# Designing a minibinder against RsfS

The target is ribosomal silencing factor RsfS, from the Terrabacteria group.

Target sequence: MTKALRAAAVAEDRRAEDVIILDLRDQTLVTDYFVICTGTSRVQIRAIIEAVAEALADHGPRGLREGDESAQWVLLDHGDVVVHVFGPEARAFYRLERLWAEATVVSR

Starting binder: MTLAEFLRDFLRYLAYLARKYKRLYGKLDERFVPYISFIIDNFLEKAREFLNEERRKRGEPPLPPPHQ

A model of the two together, with the target as the first chain:
């Protein structure tokens, strides 16, 4: 949980929009938390991911990044926390949080 | 967003999930199939919505429902 809260705060500091945290411990088999947010440009999406990766470096091994070429959907896998950064169209199209509609949204 | 971009990102995400699952559990066991199928079904619904919008722009009827 602490990593997820830190990631969300860092994303917000970088002006990410619609930042949410999902508790997925009883929903998915591969992680405990999603942090999902929106960056309004390819440059901002990259900046958010880089800032979050740097901030989480203190919490263990380096994260893995996926989906960088288009900068429409990029993720950082930091083990029990996976951070998803979408462009606005991709956020609206995939609606990843609705896939997990029964997950608890973590209050901040 | 184009259909090609959607398929690229979707397939990459599926591949990522398979790799992570195998890292965590050692193999793609019997729990993986229903897990990944759930994700695929949701994303296929998005793909149908995308294709039907493109057909609407061309004045074509929507695709028939999936096989019943």
């Amino acid at each position: 949980m602490t990593k997820a809260l830190r990631a969300a705060a860092v994303a917000e500091d970088r002006r990410a929009e619609d930042v949410i945290i999902l508790d997925l411990r009883d929903q998915t088999l591969v992680t405990d938390y999603f942090v999902i947010c929106t960056g309004t440009s390819r440059v901002q999406i990259r900046a958010i991911i880089e800032a979050v990766a740097e901030a989480l470096a203190d919490h263990g091994p380096r994260g893995l990044r996926e989906g960088d070429e288009s900068a429409q959907w990029v993720l950082l896998d930091h083990g029990d926390v996976v951070v998803h950064v979408f462009g606005p169209e991709a956020r609206a199209f995939y609606r990843l949080e609705r896939l997990w509609a029964e997950a608890t949204v973590v209050s901040r | 967003m184009t259909l090609a971009e959607f398929l690229r990102d979707f397939l990459r995400y599926l591949a990522y999930l398979a790799r992570k699952y195998k890292r965590l559990y050692g193999k793609l066991d019997e729990r993986f199939v229903p897990y990944i199928s759930f994700i695929i079904d949701n994303f296929l619904e998005k793909a149908r919505e995308f294709l039907n919008e493109e057909r609407r722009k061309r004045g074509e009827p929507p695709l028939p429902p999936p096989h019943q």

All structures and binding outcomes here are computed from modelled complexes, not measured.

## Around target Val30 and Phe93

Round 1. Do p.Lys20Asn, p.Arg31Ile, p.Tyr35Val and p.Asn42Val leave the binder's affinity intact? In its first helix, Lys20 salt-bridges target Asp77 and hydrogen-bonds the Val30 and Gly79 backbones. In its second, Arg31 grazes target Leu29, Tyr35 hydrogen-bonds Thr28, and Asn42 contacts Leu99.

Prediction: No, modelled affinity drops sharply, with no reliable pose. Shorter side chains at 20 and 35 may miss their polar partners. The starting design remains the current lead.

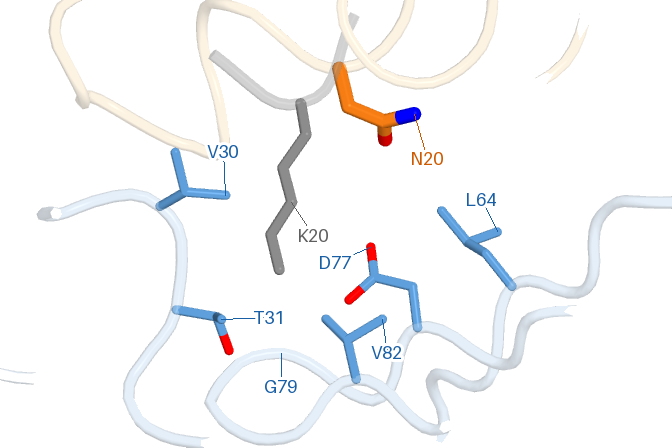
Binder p.Lys20Asn near target Val30, Asp77 and Gly79, with the old side chain gray, the new orange and target residues blue. These views use one predicted model apiece and draw its polar contacts as dashes; the text goes by what most predictions agree on, which may be fewer bonds.

Round 2. What happens to affinity with p.Met1Ile and p.Leu24Val? Binder Met1 hydrogen-bonds target Glu89 through the backbone and touches Ala90 and Phe93; Leu24 rests on target Val30.

Prediction: Computed affinity falls. Ile1 touches only target Glu89, Val24 scarcely reaches the target, and binder Lys20 loses its Val30 hydrogen bond. These branched side chains may lack reach.

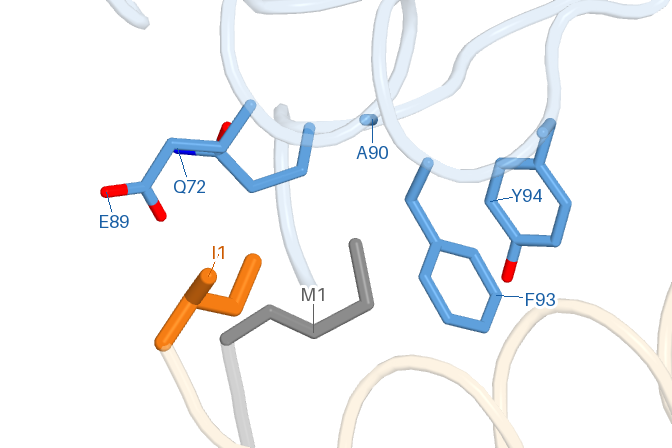
Binder p.Met1Ile beside target Glu89, Ala90 and Phe93.

Round 3. How do p.Phe6Tyr, p.Arg8Ser, p.Arg19Tyr and p.Phe38Trp affect complex formation? Binder Phe6 lies against target Phe93 and Tyr94, Arg8 brushes Ser70, Arg19 pairs with Glu66, and Phe38 covers Leu99 and Trp100.

Prediction: Complex formation is favoured, and this becomes the current lead. Tyr6 adds target Ala90, Trp38 keeps the same partners, and Ser8 and Tyr19 make no lasting contact. Broader packing may help, though no substitution is isolated.

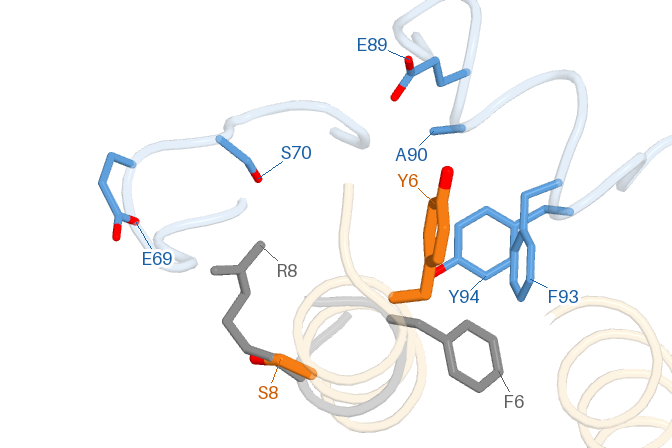
Binder p.Phe6Tyr and p.Arg8Ser with target Ser70, Ala90, Phe93 and Tyr94.

## Around target Arg95 and Trp73

Round 4. True or false: p.Arg12Glu with p.Lys46Trp weakens binding. Binder Arg12 skims target Glu66 and Gly67; Lys46 touches target Phe93 and the similarly charged Arg95.

Prediction: True, modelled binding weakens. Trp46 contacts target Phe93, Tyr94 and Leu99, but binder Glu49 loses its salt bridge to Arg95. That loss, or repulsion between Glu12 and target Glu69, may outweigh the packing.

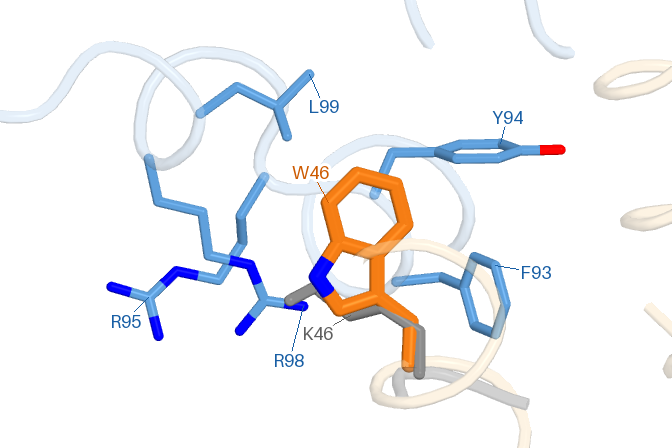
Binder p.Lys46Trp among target Phe93, Tyr94, Arg95 and Leu99.

Round 5. Do p.Arg12Met, p.Tyr13Phe, p.Leu24Glu and p.Tyr25Ala strengthen binding? Binder Arg12 is peripheral, Tyr13 lies across target Trp73, Leu75 and His84, Leu24 meets Val30, and Tyr25 hydrogen-bonds the Leu29 backbone.

Prediction: No, computed binding weakens, and the lead stays. Met12 reaches target Glu66, Phe13 trades Leu75 and His84 for Leu96, and Glu24 touches Leu29 and Val30. Ala25 cannot supply the tyrosine's hydrogen bond, and the bonds from binder Lys20 to Val30 and Glu49 to Arg95 disappear, plausibly adding to the cost.

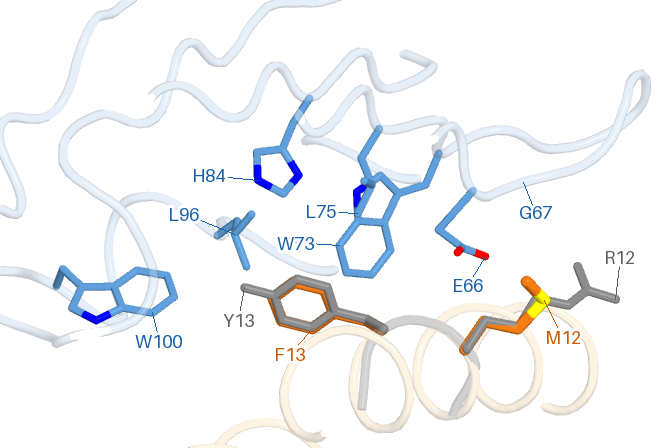
Binder p.Tyr13Phe and p.Arg12Met near target Glu66, Trp73, Leu75 and His84.

## The target's Thr28–Val30 loop and Asp77

Round 6. Does affinity survive p.Tyr16Phe, p.Arg31Ile, p.Tyr35Trp and p.Phe50His? Binder Tyr16 hydrogen-bonds target Asp77, Arg31 grazes Leu29, Tyr35 hydrogen-bonds Thr28, and Phe50 leans on Phe93.

Prediction: No, expected affinity drops steeply, and the pose is uncertain. Both tyrosine hydroxyls are gone, suggesting that aromatic rings alone may not satisfy these polar partners.

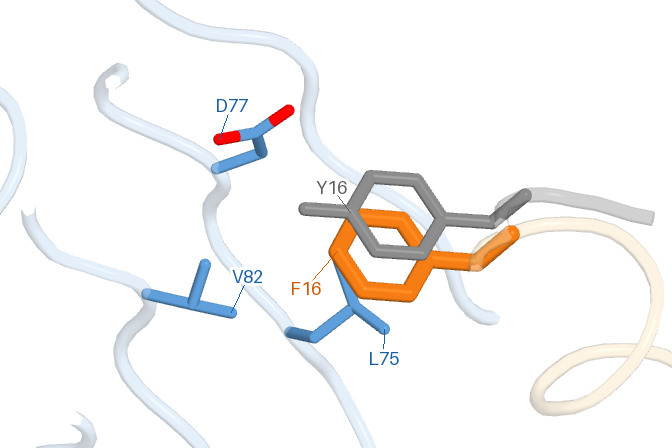
Binder p.Tyr16Phe beside target Leu75 and Asp77.

Round 7. What becomes of affinity with p.Leu17Phe and p.Glu49Tyr? Binder Leu17 just reaches target Val30, while Glu49 pairs with target Arg95.

Prediction: Modelled affinity falls greatly, without a dependable pose. Tyrosine cannot replace the acid's charge, and Phe17 might crowd the interface.

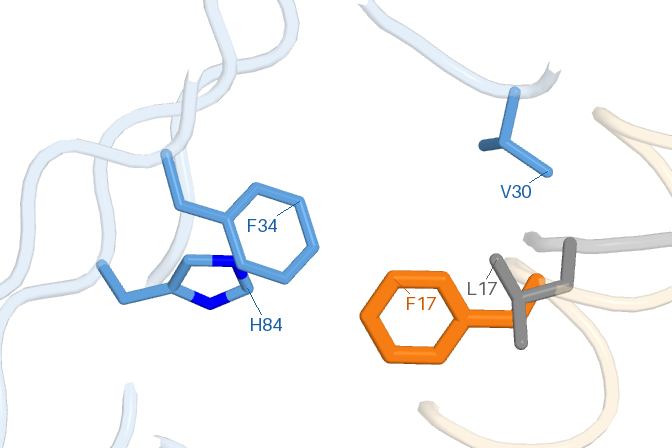
Binder p.Leu17Phe near target Val30, Phe34 and His84.

Round 8. How does complex formation respond to p.Glu5Leu and p.Lys20Arg? Binder Glu5 has no stable partner; Lys20 links target Val30, Asp77 and Gly79.

Prediction: Complex formation is strongly disfavoured. Yet Arg20 keeps the salt bridge and hydrogen bonds, and Leu5 remains unengaged. Binder Met1 loses its bond to target Glu89, and Lys46 its Arg95 contact, but the contacts hardly explain so large a decline.

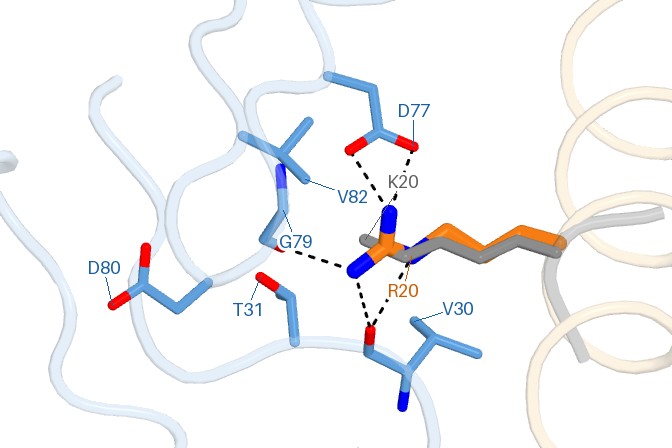
Binder p.Lys20Arg with target Val30, Asp77 and Gly79.

Round 9. True or false: p.Phe10Leu, p.Leu17Lys, p.Lys20Met and p.Tyr21Phe make a weaker binder. Binder Phe10 touches target Tyr94, Leu17 brushes Val30, Lys20 bridges to Asp77, and Tyr21 covers Leu29 and Val30.

Prediction: True, it is expected to be far weaker, with no trustworthy pose. Met20 lacks lysine's bonding amine, and Lys17 may put charge in a greasy spot.

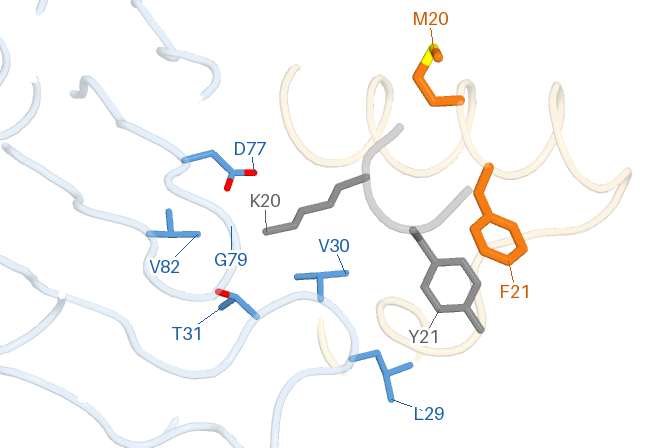
Binder p.Lys20Met and p.Tyr21Phe, overlaid on the lead's pose, near target Leu29, Val30 and Asp77.

Round 10. Do p.Asp9Glu, p.Leu24Tyr and p.Tyr25Phe outperform the current lead? Binder Asp9 skims target Trp73 and Tyr94, Leu24 contacts Val30, and Tyr25 hydrogen-bonds Leu29.

Prediction: No, computed binding weakens greatly, and placement is unresolved. As in round 5, position 25 loses its hydroxyl, a possible shared cause.

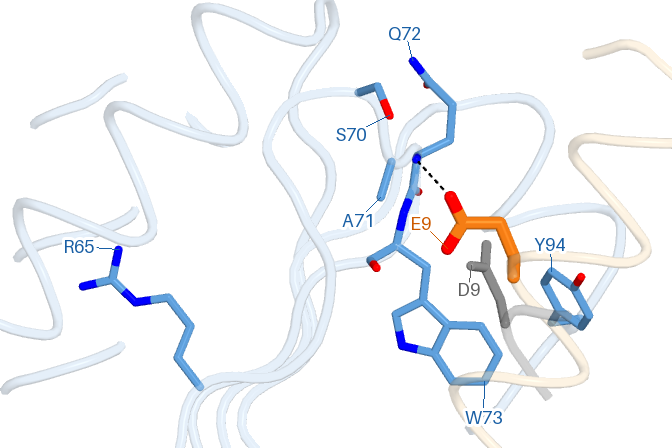
Binder p.Asp9Glu near target Ser70, Trp73 and Tyr94.

## The target's Phe93–Trp100 stretch

Round 11. Do p.Lys46Trp and p.Glu49Tyr preserve affinity? Binder Lys46 touches target Phe93 and Arg95, and Glu49 salt-bridges that arginine.

Prediction: No, modelled affinity drops heavily. Trp46 lies against target Arg95 and Arg98, while Tyr49 finds no steady partner. The lost salt bridge, also missing in rounds 4 and 5, is a likely contributor.

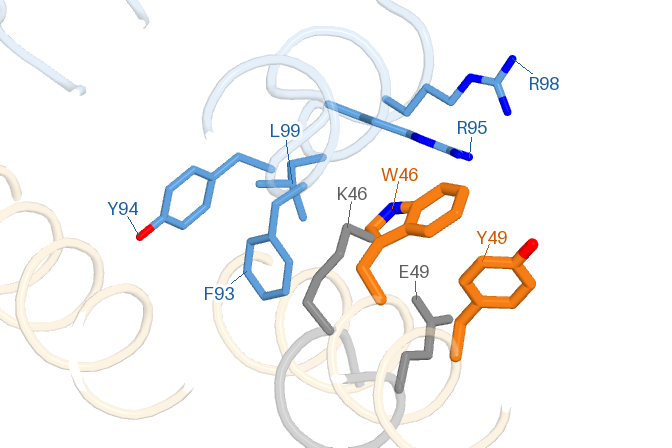
Binder p.Lys46Trp and p.Glu49Tyr facing target Phe93, Arg95 and Arg98.

Round 12. What happens to affinity with p.Trp38Phe and p.Asn42Asp? Binder Trp38 covers target Leu99 and Trp100; Asn42 touches Leu99.

Prediction: Computed affinity rises, and both substitutions enter the current lead. Each keeps its partners, while binder Ile39 gains target Trp100 and Lys46 regains Tyr94. The smaller ring may let the helix settle, or the acid may suit the nearby target arginines.

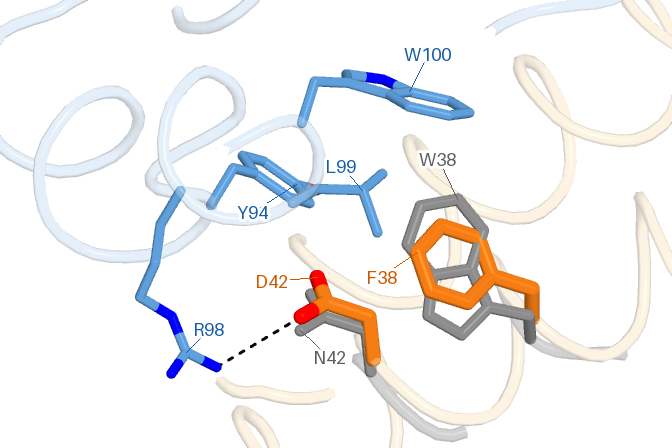
Binder p.Trp38Phe and p.Asn42Asp beside target Arg98, Leu99 and Trp100.

Round 13. What do p.Tyr6His, p.Asp9Ala and p.Lys46Asn do to complex formation? Binder Tyr6 contacts target Ala90, Phe93 and Tyr94, Asp9 now hydrogen-bonds Ser70, and Lys46 lies along Phe93, Tyr94 and Arg95.

Prediction: Complex formation is essentially unaffected, so the lead stays. Asn46 hydrogen-bonds target Arg98 and the Phe93 and Tyr94 backbones, and binder Glu49 gains a bridge to Arg98. Reduced packing by His6 and the lost Ser70 bond may cancel these gains.

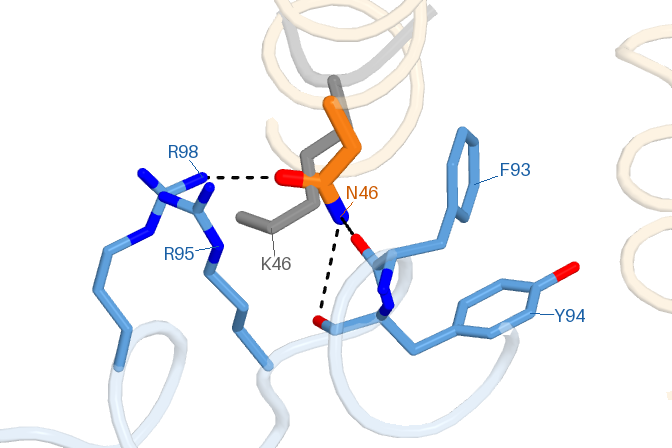
Binder p.Lys46Asn among target Phe93, Tyr94, Arg95 and Arg98.

## Both flanks of the interface

Round 14. True or false: p.Lys20Leu with p.Arg31Ile weakens binding. Binder Lys20 bonds to target Val30, Asp77 and Gly79; Arg31 grazes Leu29.

Prediction: True, expected binding is much weaker, with no credible pose. Leucine cannot make lysine's polar bonds. However, Ile31 also appears in the steep declines of rounds 1 and 6, so it may share responsibility.

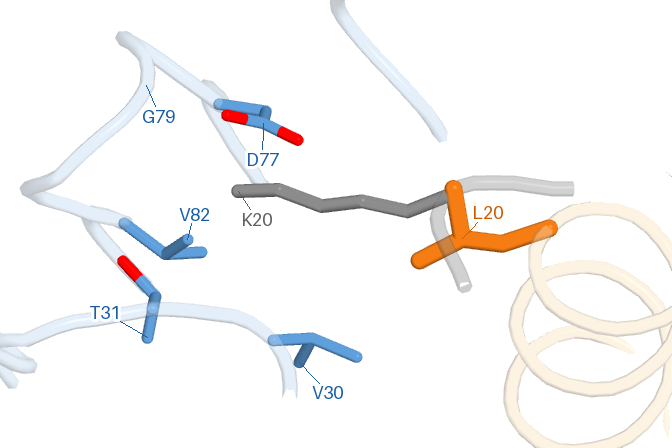
Binder p.Lys20Leu, superimposed on the lead's pose, near target Val30, Asp77 and Gly79.

Round 15. Do p.Tyr6Gln, p.Tyr35Arg, p.Phe38Met and p.Phe43Leu bring stronger binding? Binder Tyr6 and Phe43 meet target Phe93 and Tyr94, Tyr35 touches Thr28, Leu29 and Trp100, and Phe38 covers Leu99 and Trp100.

Prediction: No, modelled binding weakens drastically, and the pose is doubtful. Removing these rings together probably strips away broad hydrophobic packing.

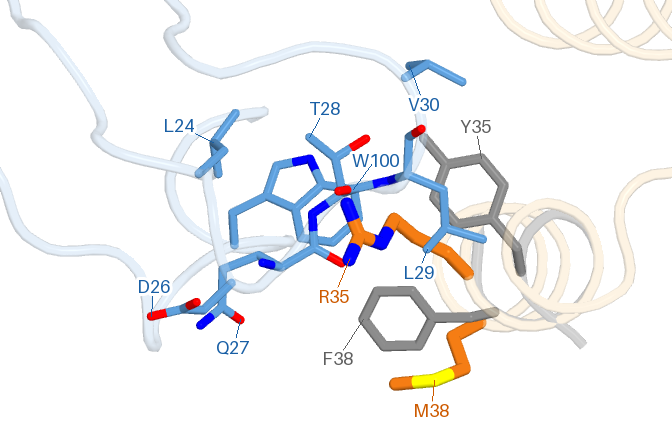
Binder p.Tyr35Arg and p.Phe38Met, placed on the lead's pose, near target Thr28, Leu29 and Trp100.

Round 16. Do p.Lys46Asn, p.Phe50Trp and p.Leu51Glu leave affinity unchanged? Binder Lys46 adjoins target Phe93, Tyr94 and Arg95, Phe50 rests on Phe93, and Leu51 has no regular partner.

Prediction: No, computed affinity increases, and this becomes the current lead. Asn46 and binder Glu49 repeat their round 13 bonds, Trp50 keeps target Phe93, and Glu51 stays unengaged. Replacing repulsion with hydrogen bonds may pay off with binder Tyr6 and Asp9 retained, though Trp50 or Glu51 could contribute.

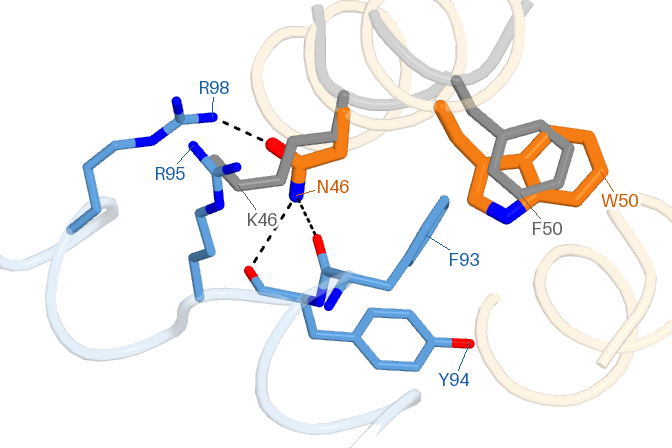
Binder p.Lys46Asn and p.Phe50Trp beside target Phe93, Tyr94 and Arg98.

Round 17. How does affinity respond to p.Met1His, p.Tyr16Lys, p.Lys20Ile and p.Tyr21Trp? Binder Met1 contacts target Gln72 and Glu89, Tyr16 and Lys20 both engage Asp77, and Tyr21 covers Leu29 and Val30.

Prediction: Expected affinity falls sharply, with no convincing pose. Moving the lysine to position 16 apparently fails to compensate for losing Asp77's original partners, although the other substitutions may matter.

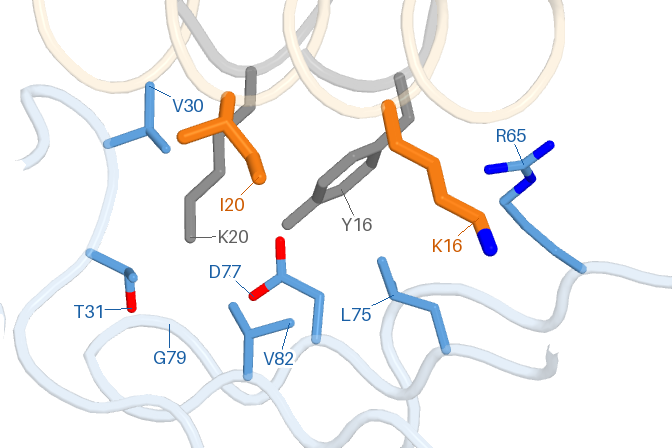
Binder p.Tyr16Lys and p.Lys20Ile, laid over the lead's pose, near target Val30, Leu75 and Asp77.

## What RsfS wants from a binder

The best design comes from round 16. It carries p.Phe6Tyr, p.Arg8Ser, p.Arg19Tyr, p.Asn42Asp, p.Lys46Asn, p.Phe50Trp and p.Leu51Glu, and is predicted to bind far better than the start, with a confidently modelled interface.

Final binder: MTLAEYLSDFLRYLAYLAYKYKRLYGKLDERFVPYISFIIDDFLENAREWENEERRKRGEPPLPPPHQ

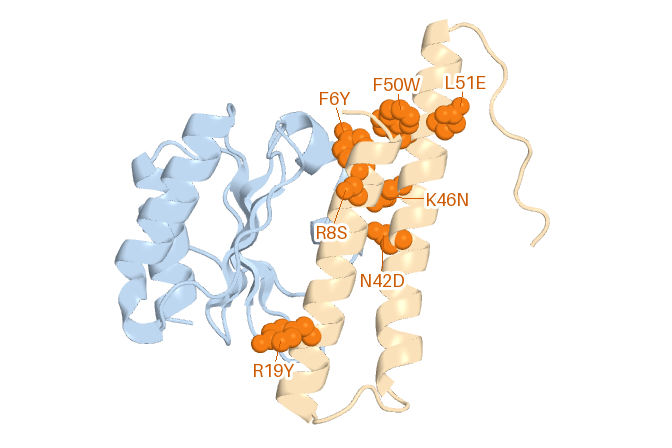
The final complex, with the target pale blue, the binder pale orange and side chains differing from the start as orange spheres.

On the binder's first helix, the predictions favour Tyr16 and Lys20 at target Asp77, Tyr13 across Trp73, Leu75 and His84, and Tyr21, Leu24 and Tyr25 against Leu29 and Val30. Every variant replacing Lys20 fares far worse, even with arginine, though none changes it alone.

They also favour aromatic binder side chains at 6, 10, 43 and 50 around target Phe93 and Tyr94, tyrosine at 35 for Thr28, and phenylalanine at 38 for Leu99 and Trp100. Target Arg95 and Arg98 appear to want acidic or neutral polar partners: in the final model, binder Glu49 pairs with both, Asp42 salt-bridges Arg98, and Asn46 hydrogen-bonds it.

The predictions discourage removing hydrogen-bonding tyrosine hydroxyls, stripping out aromatic rings, and placing isoleucine at binder position 31, tryptophan at 46 or tyrosine at 49. Because substitutions always come in groups, each preference remains an inference.